Reading a minibinder interface on a DUF2524 family protein

The target is a DUF2524 family protein from Bacillus timonensis, possibly one domain of it.

Target sequence: MDKDPQLKEFLEQQIQWCKSQDHILEEIDIKLYEMKRIAEYALEHEFNSEKAKKLNGQLNELINEVHCLEKQLRTIVH

The starting design is a 93-residue minibinder: MKEEIKKILKKLEKEAGDEDVSEAARALSDLLSAFKNLMPLFPEAMEDDDEESERVKKKKKERAEIIQEIAVILLQLLIELLEELEEEKKKKQ

Here is the predicted structure of the unmutated complex.
């Protein structure tokens, strides 16, 4: 009677779930640091209305991506 | 601390409403929009659950610190825009 294949498959699925969670969390961190980087660049250089519009657009895009990643995290965890 | 932020925002809203400085008002409005859009990331929708693991708590704290750093940078840029607006108004007088 070989019931251990189902246990192995379950454990492998748990490992894959953990890797998926870590990946999502890393993506969120990457995007937060990118937001910081572009804000720092704006502070270190000339800042005008055109660059403010660009910064707002770039931050908005990254913020929306973080929201999407947070939704993926909740869906997987349940 | 929080009063300082409210004071800055109140001043910025007044300057953004000045139609005589439309380019600077647009920049101020765009930066205010970015700041307002950032705030919902910070803090995460709060359920203070003491049962959360220490790893999760540490991760939330690290995220909040990064978001706070971004917010400070945006406030510094807002202050620089206000100073530029004030200089432009002096030149037109």
């Amino acid at each position: 009677m070989d019931k251990d294949p189902q246990l192995k498959e379950f454990l492998e699925q748990q490992i894959q779930w953990c890797k998926s969670q870590d990946h999502i969390l890393e993506e969120i961190d990457i995007k937060l640091y990118e937001m910081k980087r572009i804000a720092e660049y704006a502070l270190e250089h000339e800042f005008n209305s055109e660059k403010a519009k660009k910064l707002n657009g770039q931050l908005n895009e990254l913020i929306n991506e973080v929201h999407c990643l947070e939704k993926q995290l909740r869906t997987i965890v349940h | 601390m929080k009063e300082e932020i409210k004071k800055i925002l109140k001043k910025l809203e007044k300057e953004a409403g000045d139609e005589d400085v439309s380019e600077a008002a647009r920049a101020l409005s765009d930066l205010l929009s970015a700041f307002k859009n950032l705030m919902p990331l910070f803090p995460e929708a709060m359920e203070d659950d003491d049962e959360e693991s220490e790893r999760v708590k540490k991760k939330k704290k690290e995220r909040a610190e990064i978001i706070q750093e971004i917010a400070v940078i945006l406030l510094q840029l807002l202050i620089e825009l206000l100073e530029e607006l004030e200089e432009e108004k002096k030149k037109k007088q």

The site is largely helical, running from target Q21 to L73 and including loop residues F47 and N48. Nonpolar side chains such as L32, L43 and L59 lie among polar and charged ones such as D29, K36 and N56. The binder faces them with its second and third helices.

All structures and binding effects here are computed predictions, not laboratory measurements. Each design adds binder mutations to the running best, initially the starting design, and is compared with it.

Design 1. Problem: Is L74M, in binder helix 3, predicted to be a gain-of-affinity mutation? Solution: Yes, predicted affinity improves. Both leucine and methionine pack against target L59, and the longer, more flexible methionine may fit there better. Contacts also shift elsewhere: binder L31 meets target N56 and binder L81 meets target N48, while binder D30 leaves target A52 and K53. The gain may therefore not be purely local. L74M joins the running best.

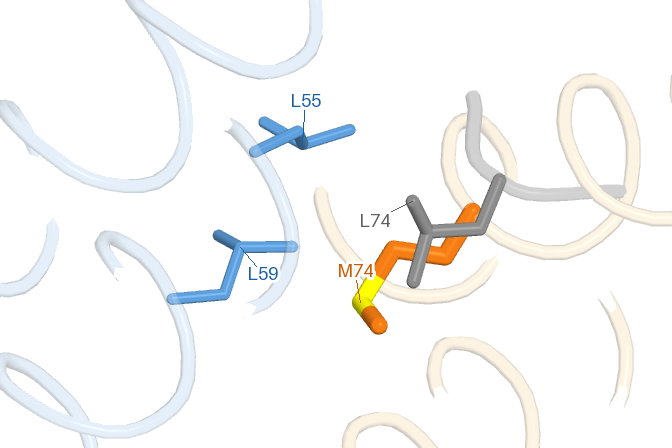
L74M beside target L55 and L59, with the old side chain gray, the new one orange and target residues blue. The close-ups each come from a single predicted structure, whose polar contacts are dashed; the description keeps to bonds found in a majority of the models.

Design 2. Problem: Summarise the predicted binding consequence of I66R, in helix 3. Solution: Greatly reduced binding is predicted. Isoleucine packs against target L32 and Y33. Arginine keeps L32 and forms a salt bridge with target D29, but loses Y33 and brings its positive charge close to target K36. Lost packing and repulsion probably outweigh the new bridge. The running best stays.

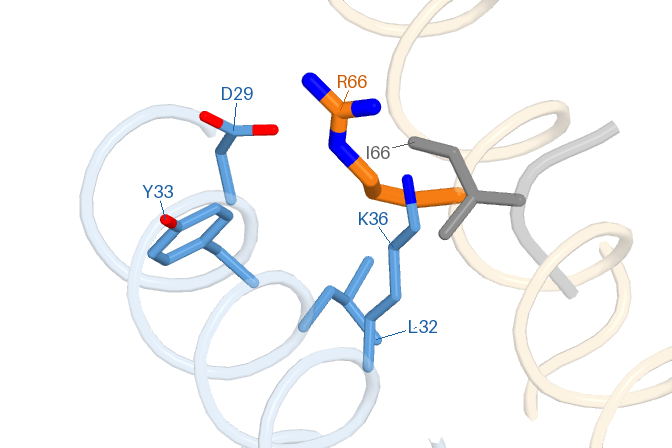
I66R with target D29, L32, Y33 and K36.

Design 3. Problem: The design with D30S in helix 2 and I70A in helix 3 is predicted to bind about as well as the running best. True or false? Solution: False; it is predicted to bind far worse. Binder D30 rests against target N56, and binder I70 against target L32, M35 and K36. The mutant cannot be placed reliably, so its contacts are unknown. Alanine could leave a hollow in the nonpolar packing, but the two effects cannot be separated. Neither mutation is kept.

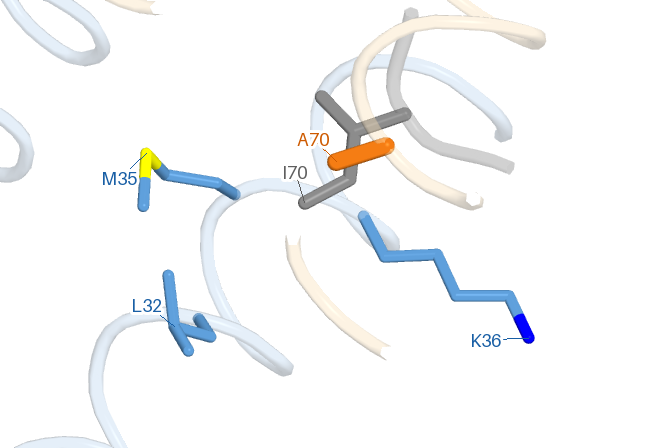
I70A with target L32, M35 and K36.

Design 4. Problem: Does E23S, in helix 2, raise predicted affinity? Solution: No, it lowers predicted affinity. Glutamate forms a salt bridge with target K53, whereas the short, neutral serine only grazes target S49. Losing the charge is a plausible cause, and a new bridge between binder E44 and target R74 does not appear to compensate. E23 stays.

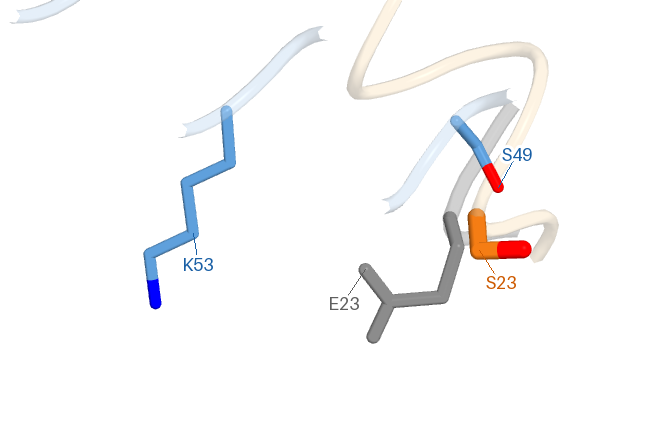
E23S with target S49 and K53.

Design 5. Problem: What is the expected effect on binding of D30Q in helix 2 with E80Y in helix 3? Solution: Reduced binding is expected. Aspartate packs against target N56; glutamine hydrogen-bonds to it and reaches target A52 and K53. Binder E80 brushes target L43 and F47, and tyrosine brushes only F47. Meanwhile, contacts gained with design 1 disappear, including binder L31 with target N56 and binder L81 with target N48. Local gains may come at a cost elsewhere, though neither mutation is isolated. Both are dropped.

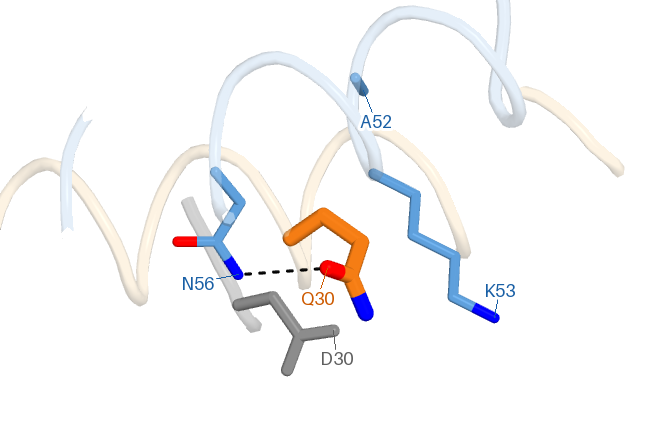
D30Q with target A52, K53 and N56.

Design 6. Problem: I70M, in helix 3, leaves predicted binding about equal to that of the running best. True or false? Solution: False; predicted binding is far worse. Methionine retains the contacts of isoleucine with target M35 and K36 but loses target L32. Both side chains are nonpolar, so the branched shape of isoleucine seems to matter. I70 stays.

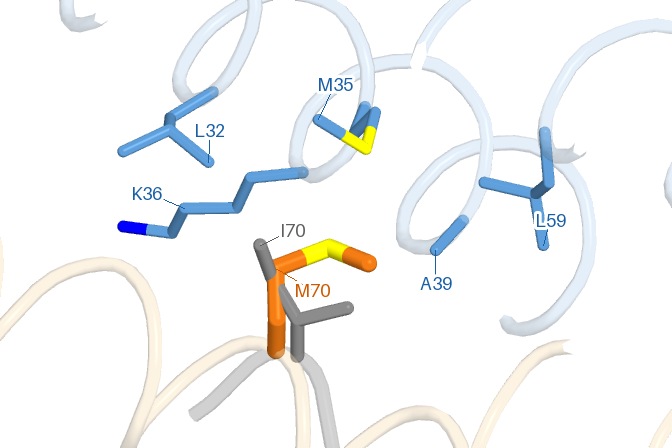
I70M with target L32, M35, K36, A39 and L59.

Design 7. Problem: Do R55K and E84D, both in helix 3, give a predicted gain in affinity? Solution: No, predicted affinity falls sharply. Arginine lightly touches target D22, while lysine has no consistent partner. Binder E84 packs against target N48 and hydrogen-bonds to the side chain and backbone of target S49; the shorter aspartate only skims target F47. Both mutations preserve charge yet lose contacts, and which matters more is unresolved. Neither is kept.

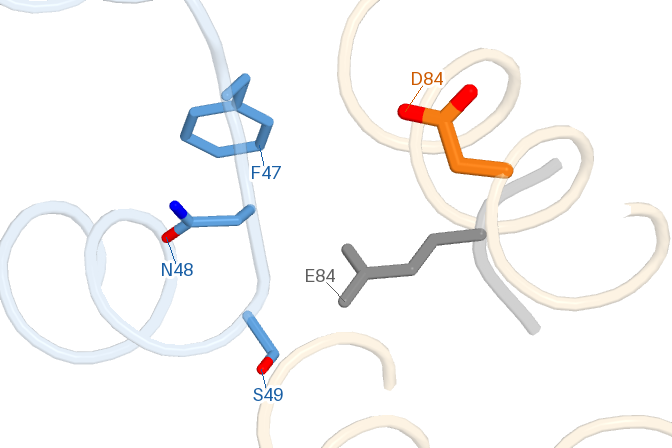
E84D with target F47, N48 and S49.

Design 8. Problem: Summarise the modelled effect on binding of R63H, in helix 3. Solution: Modelled binding is enhanced. Arginine packs against target I28 and L32 and forms a salt bridge with target D29. Histidine gives up the bridge but packs against all of these and target L25, which binder V56 now meets too. A compact ring seems to suit this largely nonpolar patch better than a long, charged chain. R63H joins the running best.

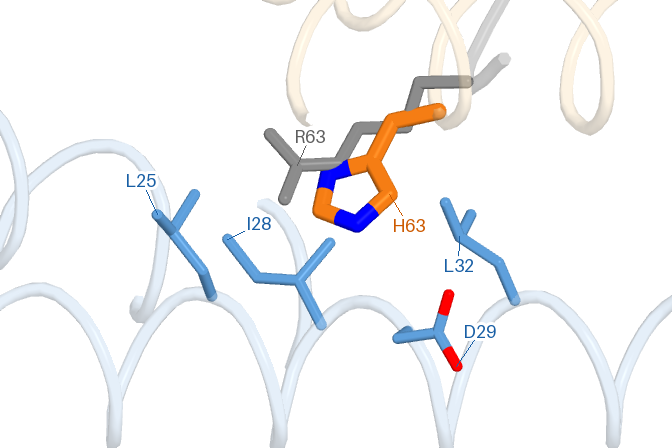
R63H with target L25, I28, D29 and L32.

Design 9. Problem: The design with A34N in helix 2 and L78M in helix 3 matches the running best in predicted binding. True or false? Solution: False; it is predicted to bind better. Alanine scarcely reaches target N60 and I63. Asparagine packs against both and against target L59, and its amide hydrogen-bonds to the side chain and backbone of target N56. Binder position 78 has no lasting target contact with either residue. The contacts point toward A34N, but no design tests it alone. Both mutations join the running best.

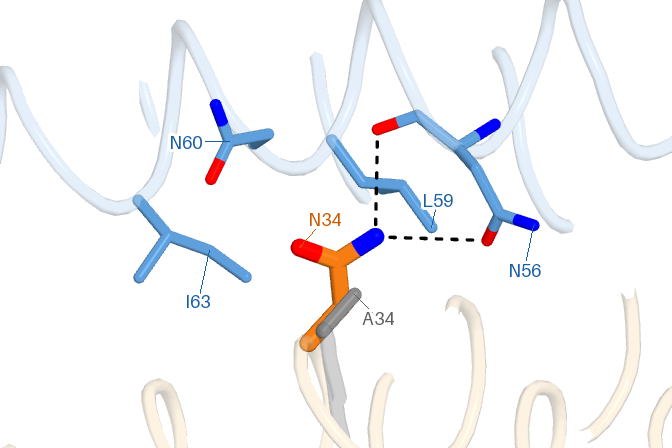
A34N with target N56, L59, N60 and I63.

Design 10. Problem: Is A45V, in a binder loop, predicted to increase affinity? Solution: No, predicted affinity is about unchanged. Neither alanine nor valine holds a contact with the target, so the extra bulk probably has nothing to pack against. Binder H63 loses a hydrogen bond to the backbone of target L25, at no evident cost. The running best stays.

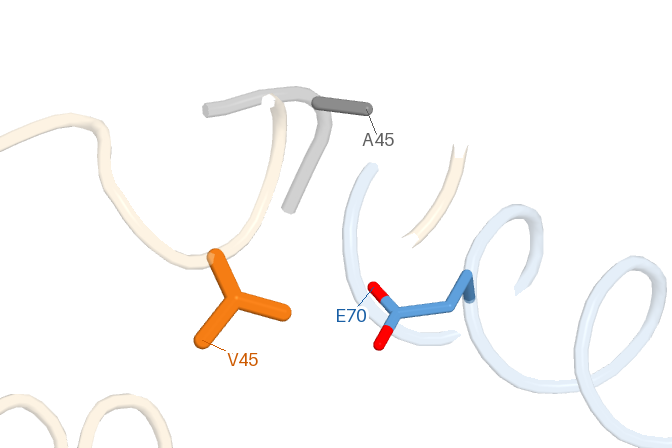
A45V near target E70, with the old binder laid onto the new pose.

Design 11. Problem: What is the predicted binding consequence of E44A in the loop with E80K in helix 3? Solution: Predicted binding is essentially unaltered. Binder E44 has no regular partner here, and alanine only grazes target E70 and R74. Binder E80 packs against target F47, and lysine adds target L43. Tolerance of the reversed charge suggests that the hydrocarbon stem does the packing at position 80. Neither mutation is kept.

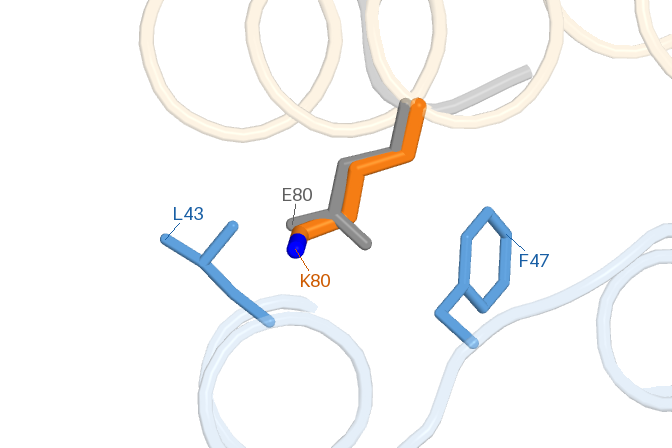
E80K with target L43 and F47.

Design 12. Problem: The K60R design, mutated in helix 3, and the running best are predicted to bind about equally. True or false? Solution: True, about equally. Lysine just reaches target L73. Arginine forms a salt bridge with target E70 but also approaches the positive target R74, so attraction and repulsion may cancel. The hydrogen bond from binder H63 to target L25 is again lost. K60 stays.

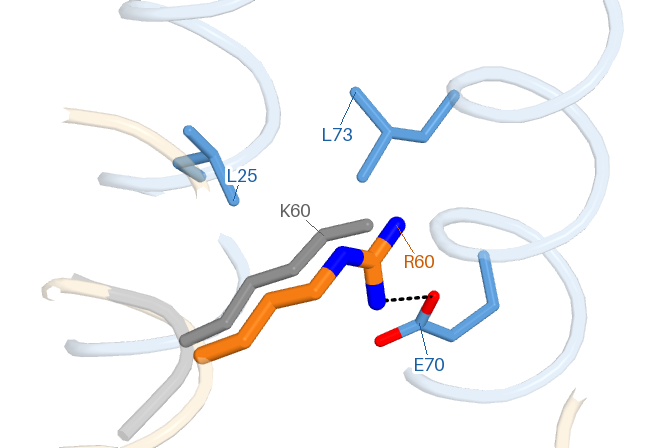
K60R with target L25, E70 and L73.

Design 13. Problem: Does L31T in helix 2, combined with K60R, improve predicted affinity? Solution: No, predicted affinity drops steeply. Binder L31 makes a backbone hydrogen bond to target N56; threonine instead packs against target L59 and hydrogen-bonds to target N60. Binder N34 loses target L59, and binder I70 loses target L32. Arginine at 60, like lysine, only brushes target L73. Since K60R alone is neutral, L31T is the likelier cause, perhaps by shifting how the helices sit. Both are dropped.

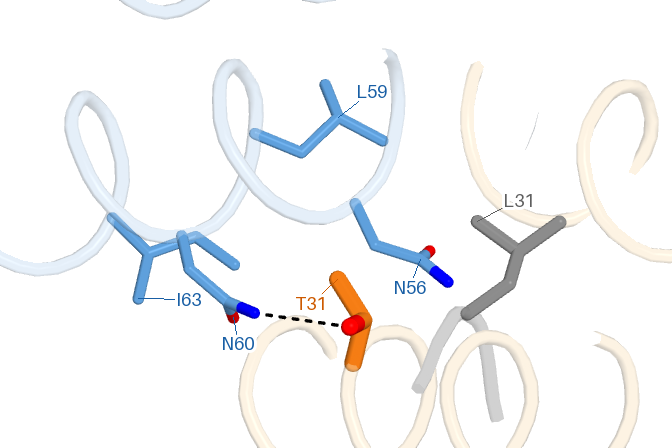
L31T with target N56, L59, N60 and I63, the old binder laid onto the new pose.

Design 14. Problem: Summarise the computed effect on binding of the loop mutations A45V and E51S. Solution: Computed binding is much the same. Position 45 again makes no persistent contact. Binder E51 has none either, and serine merely skims target V77. These positions seem too peripheral to matter much. The running best stays.

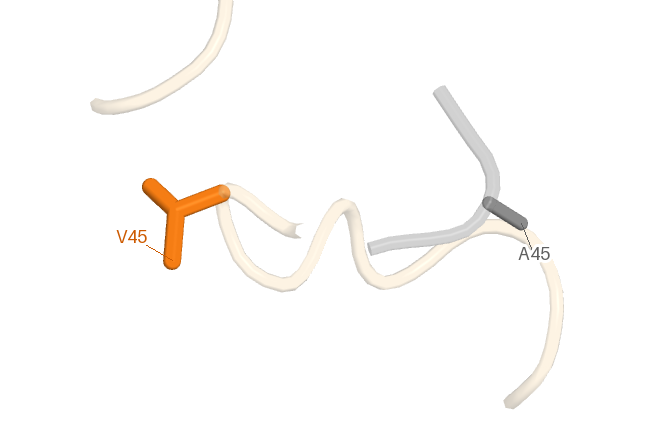
A45V with the old binder laid onto the new pose and no target residue close enough to be drawn.

Design 15. Problem: E80F, in helix 3, gives about the same predicted binding as the running best. True or false? Solution: True, predicted binding is about equal. Glutamate packs against target F47, while phenylalanine packs against target L43 instead. Trading one nonpolar neighbour for another may explain why the ring brings no net gain. E80 stays.

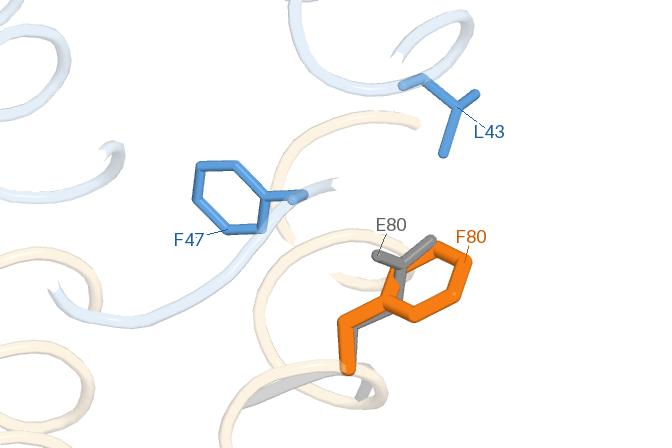
E80F with target L43 and F47.

Design 16. Problem: Is E23D, in helix 2, a predicted gain-of-affinity mutation? Solution: No, predicted affinity hardly changes. In the current running best, glutamate only grazes target S49, without the salt bridge it makes before design 4. Aspartate lightly touches target S49 and K53. Unlike serine, it keeps the negative charge, which may explain its tolerance, although the two are tested in different backgrounds. E23 stays.

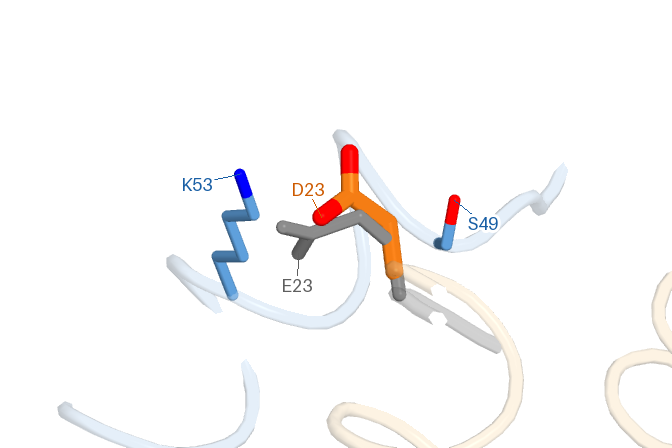
E23D with target S49 and K53.

Design 17. Problem: What is Q76K, in helix 3, expected to do to binding? Solution: Binding is expected to stay about level. Glutamine and lysine both pack against target L43. Each has a hydrocarbon stem that can lie against leucine, so the differing tip probably matters little. Q76 stays.

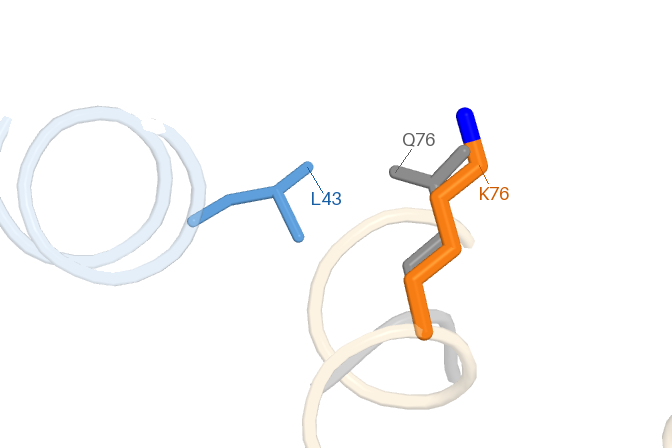
Q76K with target L43.

Design 18. Problem: The E84L design, mutated in helix 3, is predicted to bind about as well as the running best. True or false? Solution: True, about as well. Glutamate packs against and hydrogen-bonds to target S49, whereas leucine only brushes target F47 and N48. Binder L81 also loses target N48 and S49. The contacts do not explain the tie, but it cautions against blaming design 7 on the lost S49 hydrogen bonds alone. E84 stays.

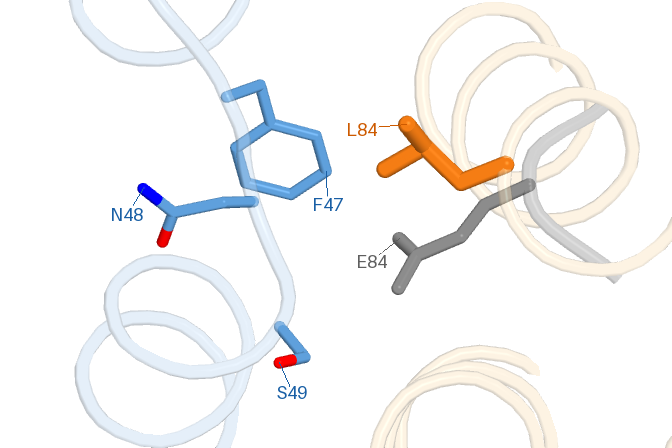
E84L with target F47, N48 and S49.

Design 19. Problem: Does pairing L31T with E84L raise predicted affinity? Solution: No, it greatly reduces predicted affinity. In place of leucine's backbone hydrogen bond to target N56, threonine hydrogen-bonds to target N56 and N60 and packs against target L59 and N60. Leucine at 84 loses glutamate's hold on target S49. Helix 2 contacts rearrange, with binder A27 and D30 leaving target N56 and binder L28 meeting it. E84L alone is neutral, so suspicion again falls on L31T, whose small, polar side chain may seat the helix poorly. Neither is kept.

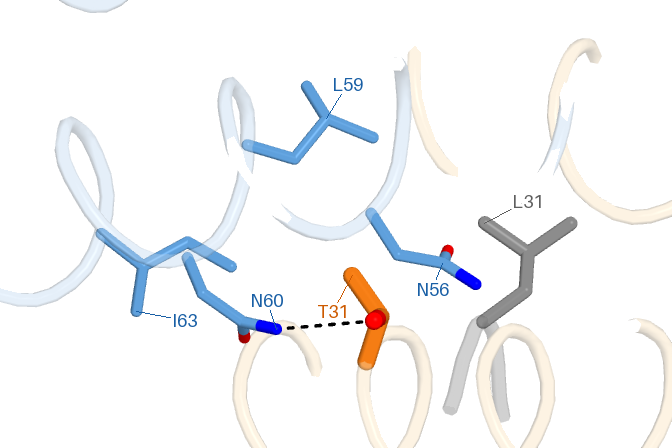
L31T with target N56, L59, N60 and I63.

The overall best is design 9, carrying A34N, R63H, L74M and L78M. It is predicted to bind far better than the starting design, and its interface is modelled with confidence.

Final sequence: MKEEIKKILKKLEKEAGDEDVSEAARALSDLLSNFKNLMPLFPEAMEDDDEESERVKKKKKEHAEIIQEIAVIMLQLMIELLEELEEEKKKKQ

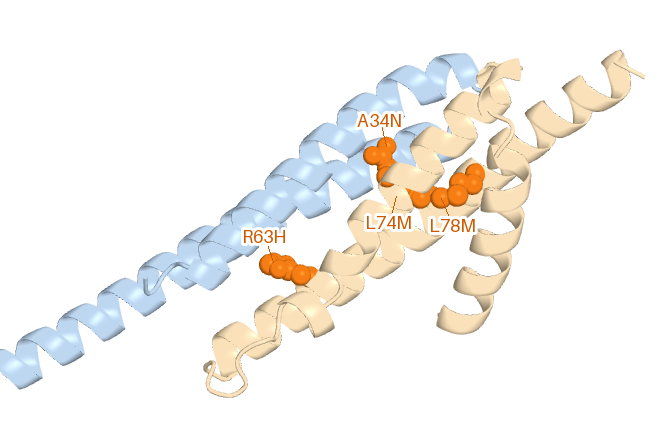
The final complex, with the target pale blue, the binder pale orange and side chains that differ from the start as orange spheres.

For this target, the predictions favor closely fitted packing along binder helix 3: histidine at 63 against target L25, I28 and L32, isoleucine at 66 and 70 around target L32, and methionine at 74 against target L59. Binder I73, L77 and L81 extend this surface toward target L43 and F47, and binder R55, K59 and E69 form salt bridges with target D22, D29 and K36, though none of these is tested alone.

On helix 2, they favor leucine at 31, an acidic residue at 23 and, in company with M78, asparagine at 34 to hydrogen-bond with target N56. Binder positions 44, 45, 51, 60 and 76 tolerate the mutations tried without a predicted gain, as do position 80 with lysine or phenylalanine and position 84 with leucine.

The predictions argue against arginine at 66 beside target K36, methionine at 70, threonine at 31 and serine at 23, and against the pairs D30S with I70A, D30Q with E80Y, and R55K with E84D. They favor an added salt bridge or hydrogen bond only when the surrounding packing survives it.